A binder for this site on the DnaJ domain-containing protein from Thermosynechococcus had to cover exposed aromatic and aliphatic side chains while accommodating the charged and polar groups around them. The surface was mostly helical, and burying its greasy parts risked stranding a charge or placing like charges together. All structures and changes in binding described here were computed, and none was checked by measurement.

Target sequence: MTEHRLIESYRRLGLSIGASLEEIKTAYRQLARQYHPDINPEVHQDQFVAVHEAYRYLLEHWQDTDNGDVAKDTSTPAVSVTVKRNHGSPLTPEQEQLKRQARKQWQLFLAEERFPRAIALLENLERQLPADEEVFAWQAETYYQWAVKLIDQRKSSSARTYLKKALRLDPHNQRLWREINRQFARLEQRSL

Starting binder: NNYKYEFEGLLYKSLEDARRDLNDIFAGLYDMSQTEEFESEEGFDLFIEHADYFVAFYKWIKAQ

The predicted pose of the binder on its target:
Amino acid sequence: MTEHRLIESYRRLGLSIGASLEEIKTAYRQLARQYHPDINPEVHQDQFVAVHEAYRYLLEHWQDTDNGDVAKDTSTPAVSVTVKRNHGSPLTPEQEQLKRQARKQWQLFLAEERFPRAIALLENLERQLPADEEVFAWQAETYYQWAVKLIDQRKSSSARTYLKKALRLDPHNQRLWREINRQFARLEQRSL
Amino acid sequence: NNYKYEFEGLLYKSLEDARRDLNDIFAGLYDMSQTEEFESEEGFDLFIEHADYFVAFYKWIKAQ
């Protein structure tokens, strides 16, 4: 039963059983590039879901070590840099309800350190509230906190990228600027 | 006030509205896959998280 799903997952990615992790990632990338949204969109969505689930299944069964929790460094926790924003176009009562509900979920994702998921939420919210500058500020806060976590994980290149994204998203936030400079100083003081 | 559906903090008045957002998210995944950043570890990790979100949203719509 389980072996059938494993075999089918390899087949769905166009791979032989026993393919390396890098081969699995390479096959997935190539398939993901092929699903054009404007050509047979319902078919391509179904196919992408199947490919993505096959990829996730293979990753879960490819682990050779416990990937539960990595021992936490004694690094400094992220400091919130969000500044209240009152300017911009007025929102309708319905848009205010939408924004209020999304903010609750965004804060839960931040508390759980699910930063990529928080970004996905906020990008979808941005599509529904395109002129709302506070949504950009929430994205900046998310990238900043993510970068702090990446520094704790010794992923300095990724962290620098996300600090720069945060500054571009909320460029007038002086508290954010100060905290990002503090994080760059941390990166320079490490032996790596 | 007429929102009848919620997925992970986002509200929709109809499943048609939700499906339009799903289509936009899928187009965004395609765009991400066409960038040079997609080959990097960081860009790939971000893509995978957006794809996880897309798949969860896809399944939620199907379940309604």
């Amino acid at each position: 039963m389980t072996e059938h799903r494993l075999i089918e997952s390899y087949r769905r990615l166009g791979l032989s059983i026993g393919a390396s992790l890098e081969e699995i990632k390479t096959a997935y990338r190539q398939l993901a590039r092929q699903y054009h949204p404007d050509i047979n969109p319902e078919v391509h969505q179904d196919q992408f879901v199947a490919v993505h689930e096959a990829y996730r299944y293979l990753l879960e069964h490819w682990q050779d070590t416990d990937n539960g929790d990595v021992a936490k460094d004694t690094s400094t926790p992220a400091v919130s840099v969000t500044v209240k924003r009152n300017h911009g176009s007025p929102l309708t009562p319905e848009q205010e309800q939408l924004k209020r509900q999304a903010r609750k979920q965004w804060q839960l994702f931040l508390a759980e350190e699910r930063f990529p998921r928080a970004i996905a939420l906020l990008e979808n919210l941005e599509r529904q509230l395109p002129a709302d500058e506070e949504v950009f500020a929430w994205q900046a806060e998310t990238y900043y906190q993510w970068a702090v976590k990446l520094i704790d994980q010794r992923k300095s290149s990724s962290a620098r990228t996300y600090l720069k994204k945060a500054l571009r998203l909320d460029p007038h936030n002086q508290r954010l600027w100060r905290e990002i400079n503090r994080q760059f100083a941390r990166l320079e003081q490490r032996s790596l | 006030n007429n929102y009848k559906y919620e997925f992970e903090g986002l509200l929709y008045k109809s499943l048609e509205d939700a499906r339009r957002d799903l289509n936009d998210i899928f187009a965004g995944l395609y765009d991400m896959s066409q960038t040079e950043e997609f080959e990097s570890e960081e860009g790939f990790d971000l893509f995978i998280e957006h794809a996880d979100y897309f798949v969860a949203f896809y399944k939620w719509i199907k379940a309604q």

This 64-residue minibinder, with two short strands followed by two helices, was the first baseline. Each mutant was compared with the baseline, meaning the best design up to that point.

The mutant carrying N2Q, L11I and A51R underperformed in silico. Arg51, in the binder's second helix, added hydrogen bonds to target Tyr28 and His52. However, the branched Ile11 lost leucine's hold on target Gln97, Leu98 and Gln101, and nearby links to target Glu94 disappeared. Those losses may have outweighed the new bonds.

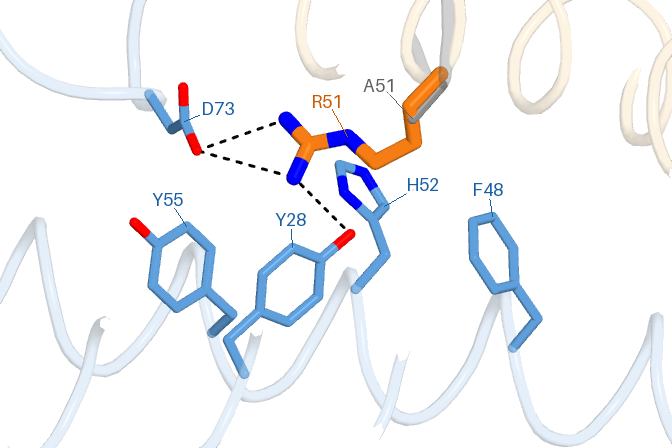
A51R beside target Tyr28, Phe48 and His52, with the old side chain gray, the new one orange and target residues blue. Here and below, any dashes link polar atoms that lie close in one sampled model; the text goes by what most predictions agree on, which may be fewer bonds.

F47L with Y53G was strongly disfavored by the calculation, which found no reliable pose. In the binder's second helix, Phe47 had nestled against target Tyr28, Ala32 and Phe48, and Tyr53 against target Arg117 and Ala120. Both rings were removed, and glycine can destabilize a helix, so either replacement could have been responsible.

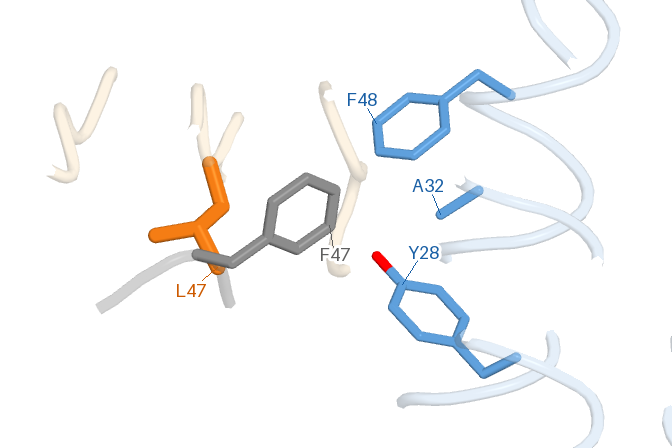
F47L overlaid on the baseline pose, near target Tyr28, Ala32 and Phe48.

K13Y and Y53M left computed binding about level. The binder's loop lost the Lys13 salt bridge to target Glu94, and the pose shifted, taking Met53 to target Gln174, Trp177 and Arg178. The tie therefore said little about methionine's fit in the original location.

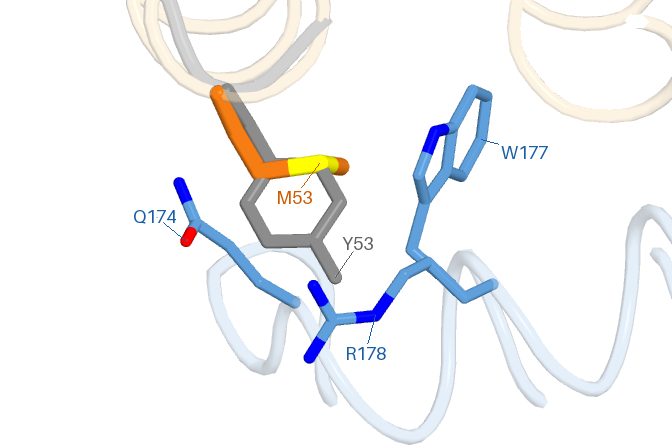
Y53M in the new pose, beside target Gln174, Trp177 and Arg178.

F47M plus E49I was predicted to impair binding severely, and no trustworthy complex emerged. Flexible methionine may have filled the aromatic niche of binder Phe47 poorly. Alternatively, isoleucine may have been unsuitable where binder Glu49 had rested against target Pro116.

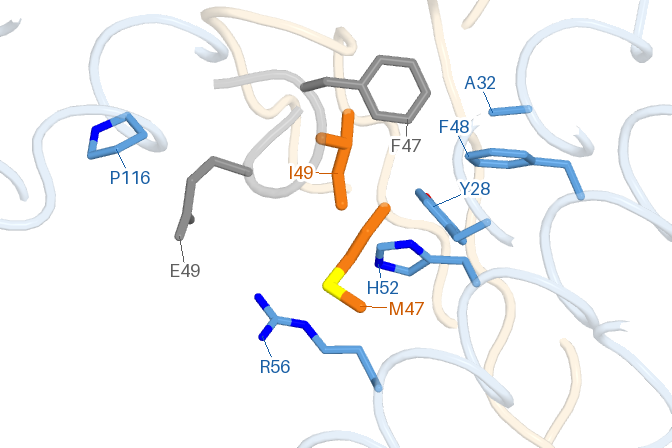
F47M and E49I overlaid on the baseline pose, near target Tyr28, Phe48 and Pro116.

With N1S, F38K and H50N, computed binding fell sharply and the placement became uncertain. Binder Phe38 had lain in a loop against target Arg29 and Arg33, where lysine would plausibly be repelled. The shorter Asn50 might also have missed histidine's hydrogen bond to target Glu123. Binder Asn1 had only grazed the target.

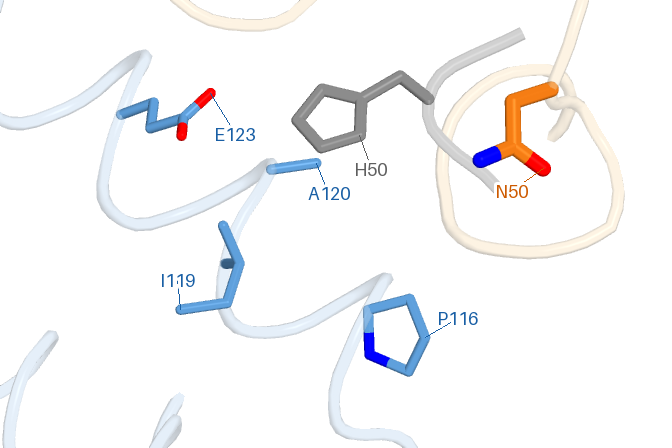
H50N overlaid on the baseline pose, near target Ala120 and Glu123.

F57Y and K62F made no appreciable difference in silico. The original second-helix residues had only brushed target Asn124 and Asp46, respectively, and neither replacement found a lasting partner.

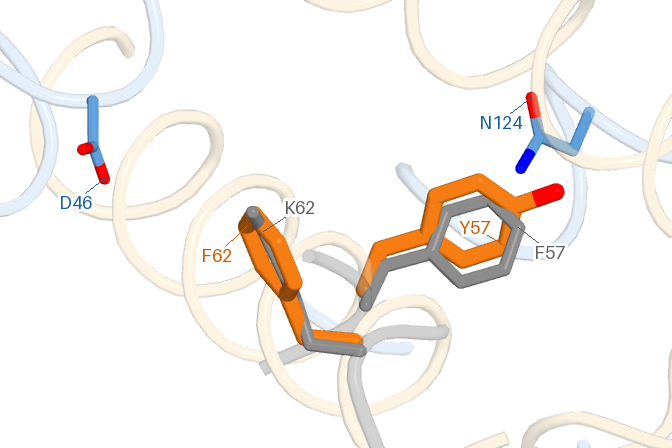
F57Y and K62F, with target Asn124 and Asp46.

The calculation was indifferent to Q34F with F44L. Binder Phe34 traded a hydrogen bond to the backbone of target Arg33 for packing against that residue. Binder Leu44 lost target Tyr55 but still met Lys25, Tyr28 and Arg29, suggesting that a smaller hydrophobe could serve there.

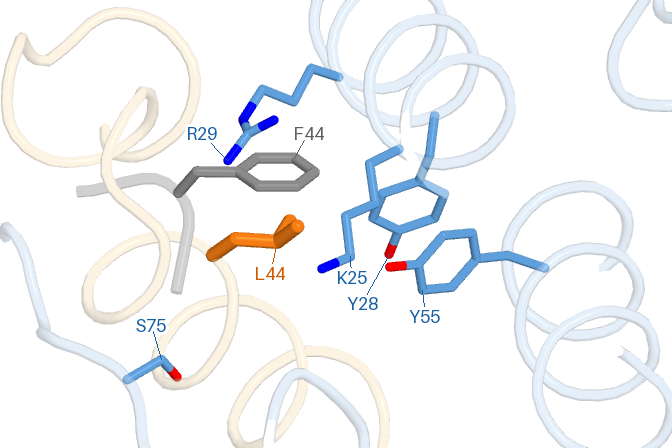
F44L among target Lys25, Tyr28, Arg29 and Tyr55.

The mutant with S33R and E49Y underperformed badly in silico, yielding no dependable pose. Binder Ser33 had sat against target Arg33, so arginine probably brought crowding and repulsion. This was also another collapse involving binder Glu49, although again with a second replacement as a possible cause.

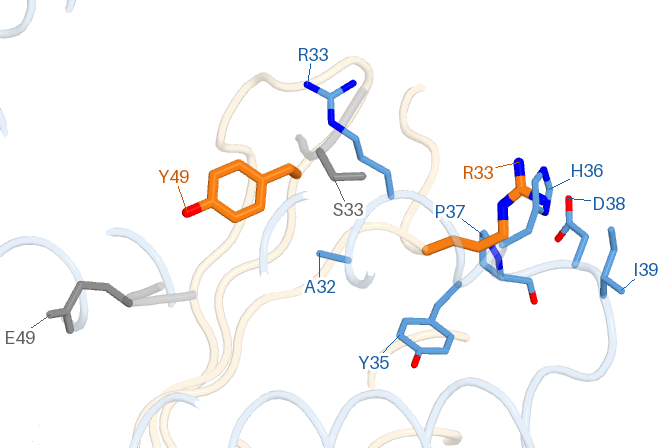
S33R and E49Y overlaid on the baseline pose, with target Ala32, Arg33 and Tyr35 among the residues drawn.

After F26Y and V55Y, computed binding held steady. Tyr26, in the binder's first helix, kept most of phenylalanine's contacts and added a hydrogen bond to the backbone of target Tyr35. Binder Tyr55 bonded to target Glu53, which lost its salt bridge to binder Lys59, perhaps an even exchange.

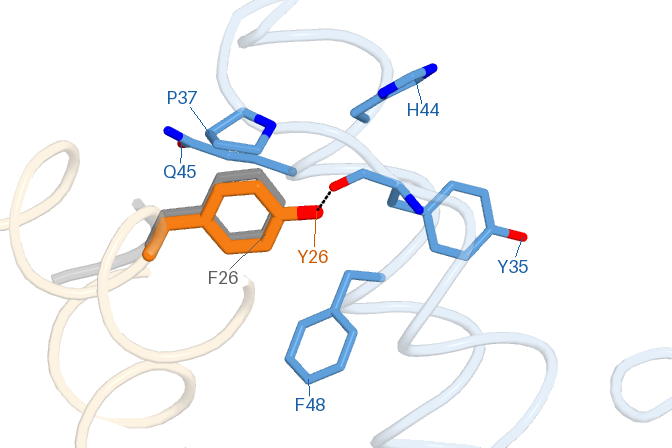
F26Y among target Tyr35, Pro37, Gln45 and Phe48.

Y3F with D24Q was predicted to improve binding, and this mutant became the baseline. Without its hydroxyl, the binder's ring at position 3 gave up a backbone hydrogen bond to target Glu94 and settled against target Gln97 and Leu98, a plausible nonpolar match. Binder Gln24 made less contact with target Arg127 than aspartate had. These contacts did not clearly explain the gain.

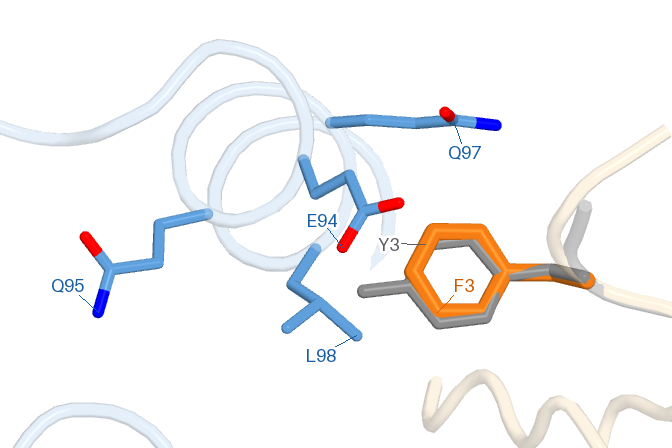
Y3F beside target Glu94, Gln97 and Leu98.

N2L, D21N and A56D together raised computed binding and were carried into the baseline. Binder Asp56 formed a salt bridge with target Arg117, which alanine had scarcely reached. Binder Asn21 exchanged a salt bridge with target Arg127 for a hydrogen bond to target Asn124, while Leu2 lost a hydrogen bond to target Glu94. Binder Ile25 and Tyr53 also closed on Asn124. The new charge pair and closer packing may both have helped.

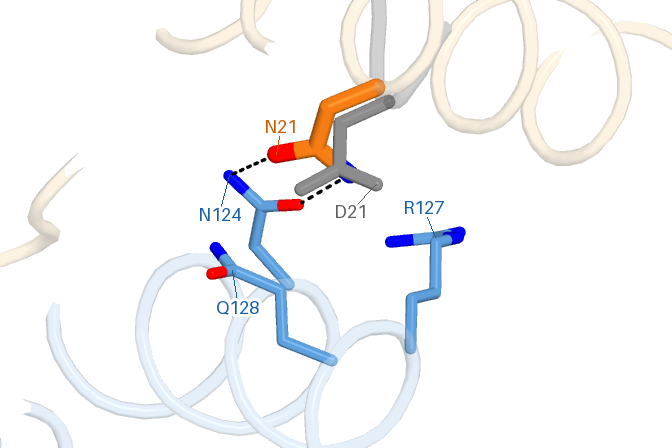
D21N near target Asn124, Arg127 and Gln128.

Y12H with F38Q was heavily disfavored by the calculation. His12, on the binder's second strand, lost tyrosine's hydrogen bond to target Asn124. Binder Gln38 kept a backbone hydrogen bond to target Arg29 but no longer lay against Arg29 and Arg33, suggesting that those flat, charged groups preferred a ring.

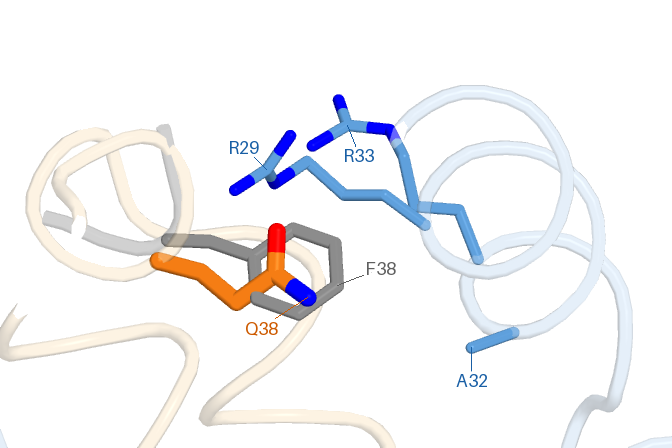
F38Q beside target Arg29, Ala32 and Arg33.

Computed binding went down with Q24R and Y30I, both in the binder's first helix. Arg24 lost touch with target Arg127, as might be expected of like charges. The smaller Ile30 still reached target Tyr35 and Pro37 but not His36.

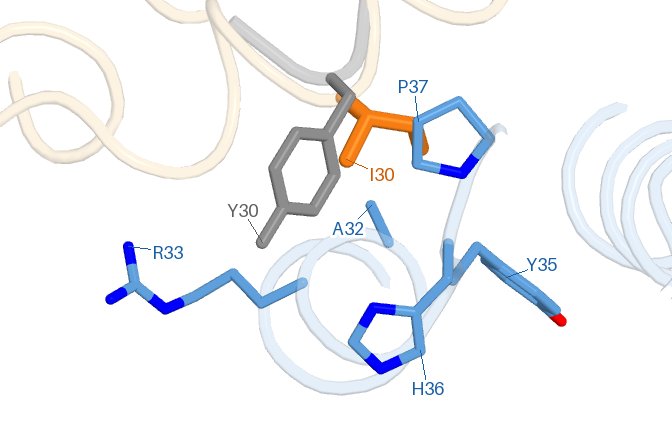
Y30I beside target Tyr35, His36 and Pro37.

N1D, L46Y and Y53Q were jointly predicted to impair binding. Binder Asp1 stayed peripheral, and Tyr46 swapped leucine's contact with target Trp146 for a hydrogen bond to target Glu123. Binder Gln53 engaged only target Ala120, whereas tyrosine had also spanned Arg117, Leu121 and Asn124. New hydrogen bonds apparently did not repay the lost packing.

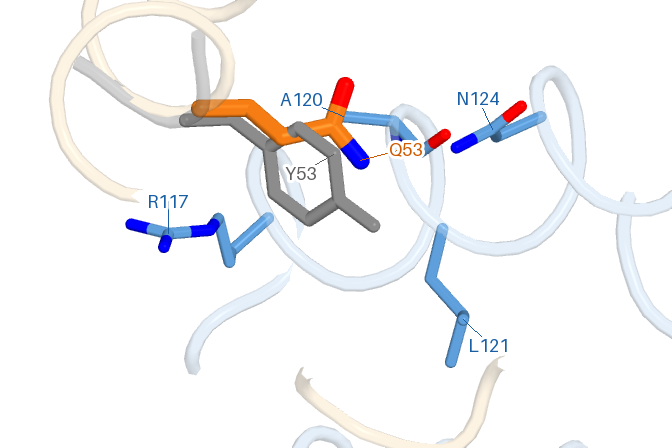
Y53Q near target Arg117, Ala120, Leu121 and Asn124.

The combination of F26N, D52K and F57W underperformed by a wide margin in silico. Binder Asn26 largely vacated the patch formed by target Pro37, His44, Gln45 and Phe48. Binder Lys52 put a positive charge by target Arg56, where aspartate had made a salt bridge and bonded to target His52. Both were plausible causes, while binder Trp57 remained marginal.

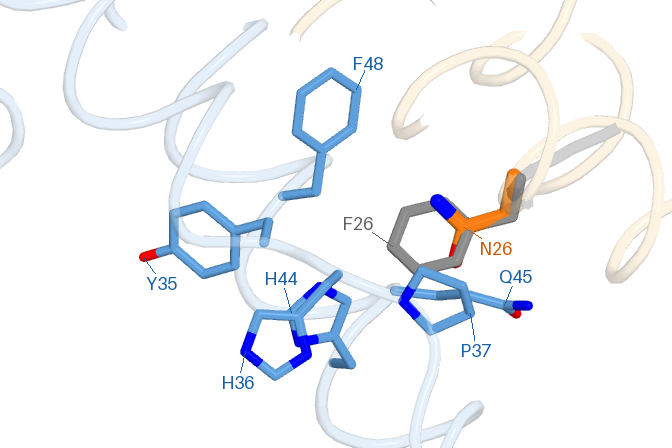
F26N near target Pro37, His44, Gln45 and Phe48.

L10F and A27M had little net effect on computed binding. Phe10, on the binder's second strand, extended its reach to target Leu98 and Gln128, and Met27 met target Pro37 as alanine had. Hydrogen bonds from binder Gly9 and Tyr12 were lost, possibly offsetting the larger ring.

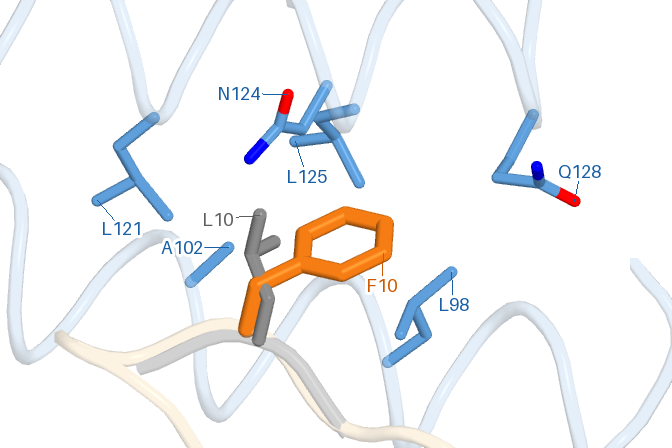
L10F among target Leu98, Leu121, Asn124 and Leu125.

Y12H, F38W and D52Y were disfavored by the calculation. Binder His12 again missed target Asn124, and Tyr52 lay against target His52 and Arg56 without aspartate's polar bonds. Binder Trp38 preserved contact with target Arg29 and Arg33, which may explain a milder decline than with Y12H and F38Q, although D52Y clouded the comparison.

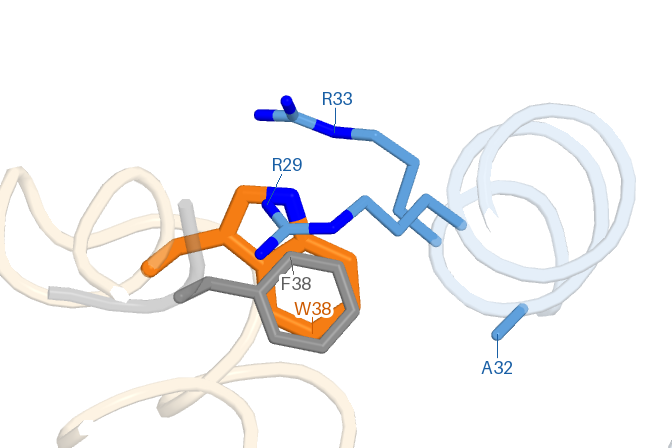
F38W beside target Arg29, Ala32 and Arg33.

The best design overall carried N2L, Y3F, D21N, D24Q and A56D. It far outperformed the starting binder in silico, with a confidently modelled interface.

Final binder: NLFKYEFEGLLYKSLEDARRNLNQIFAGLYDMSQTEEFESEEGFDLFIEHADYFVDFYKWIKAQ

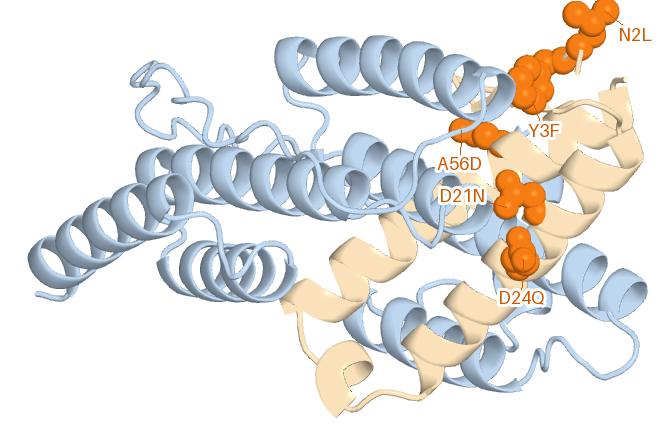
The final complex, with the target pale blue, the binder pale orange and side chains differing from the start as orange spheres.

The predictions favored a hydrophobic, largely aromatic interface bordered by matched charges, although no replacement was tested alone. On the binder, they favored Phe47 against target Tyr28 and Phe48, phenylalanine or tyrosine at 26 against target Pro37 and Phe48, and Tyr30 along the target's Tyr35 loop. They also favored a ring at binder position 38 against target Arg29 and Arg33, and Tyr53 across target Arg117 to Asn124. Leucine suited binder positions 11 and 46, while 10 and 44 accepted leucine or phenylalanine.

Among polar binder residues, the calculations favored Asp52 facing target Arg56, Asp56 facing target Arg117, and Tyr12 and Asn21 bonding to target Asn124, with Glu49 and His50 best left in place. The main things they disfavored were positive charges near the target's arginines, at binder positions 24, 33, 38 and 52, and small or polar substitutes for the central rings.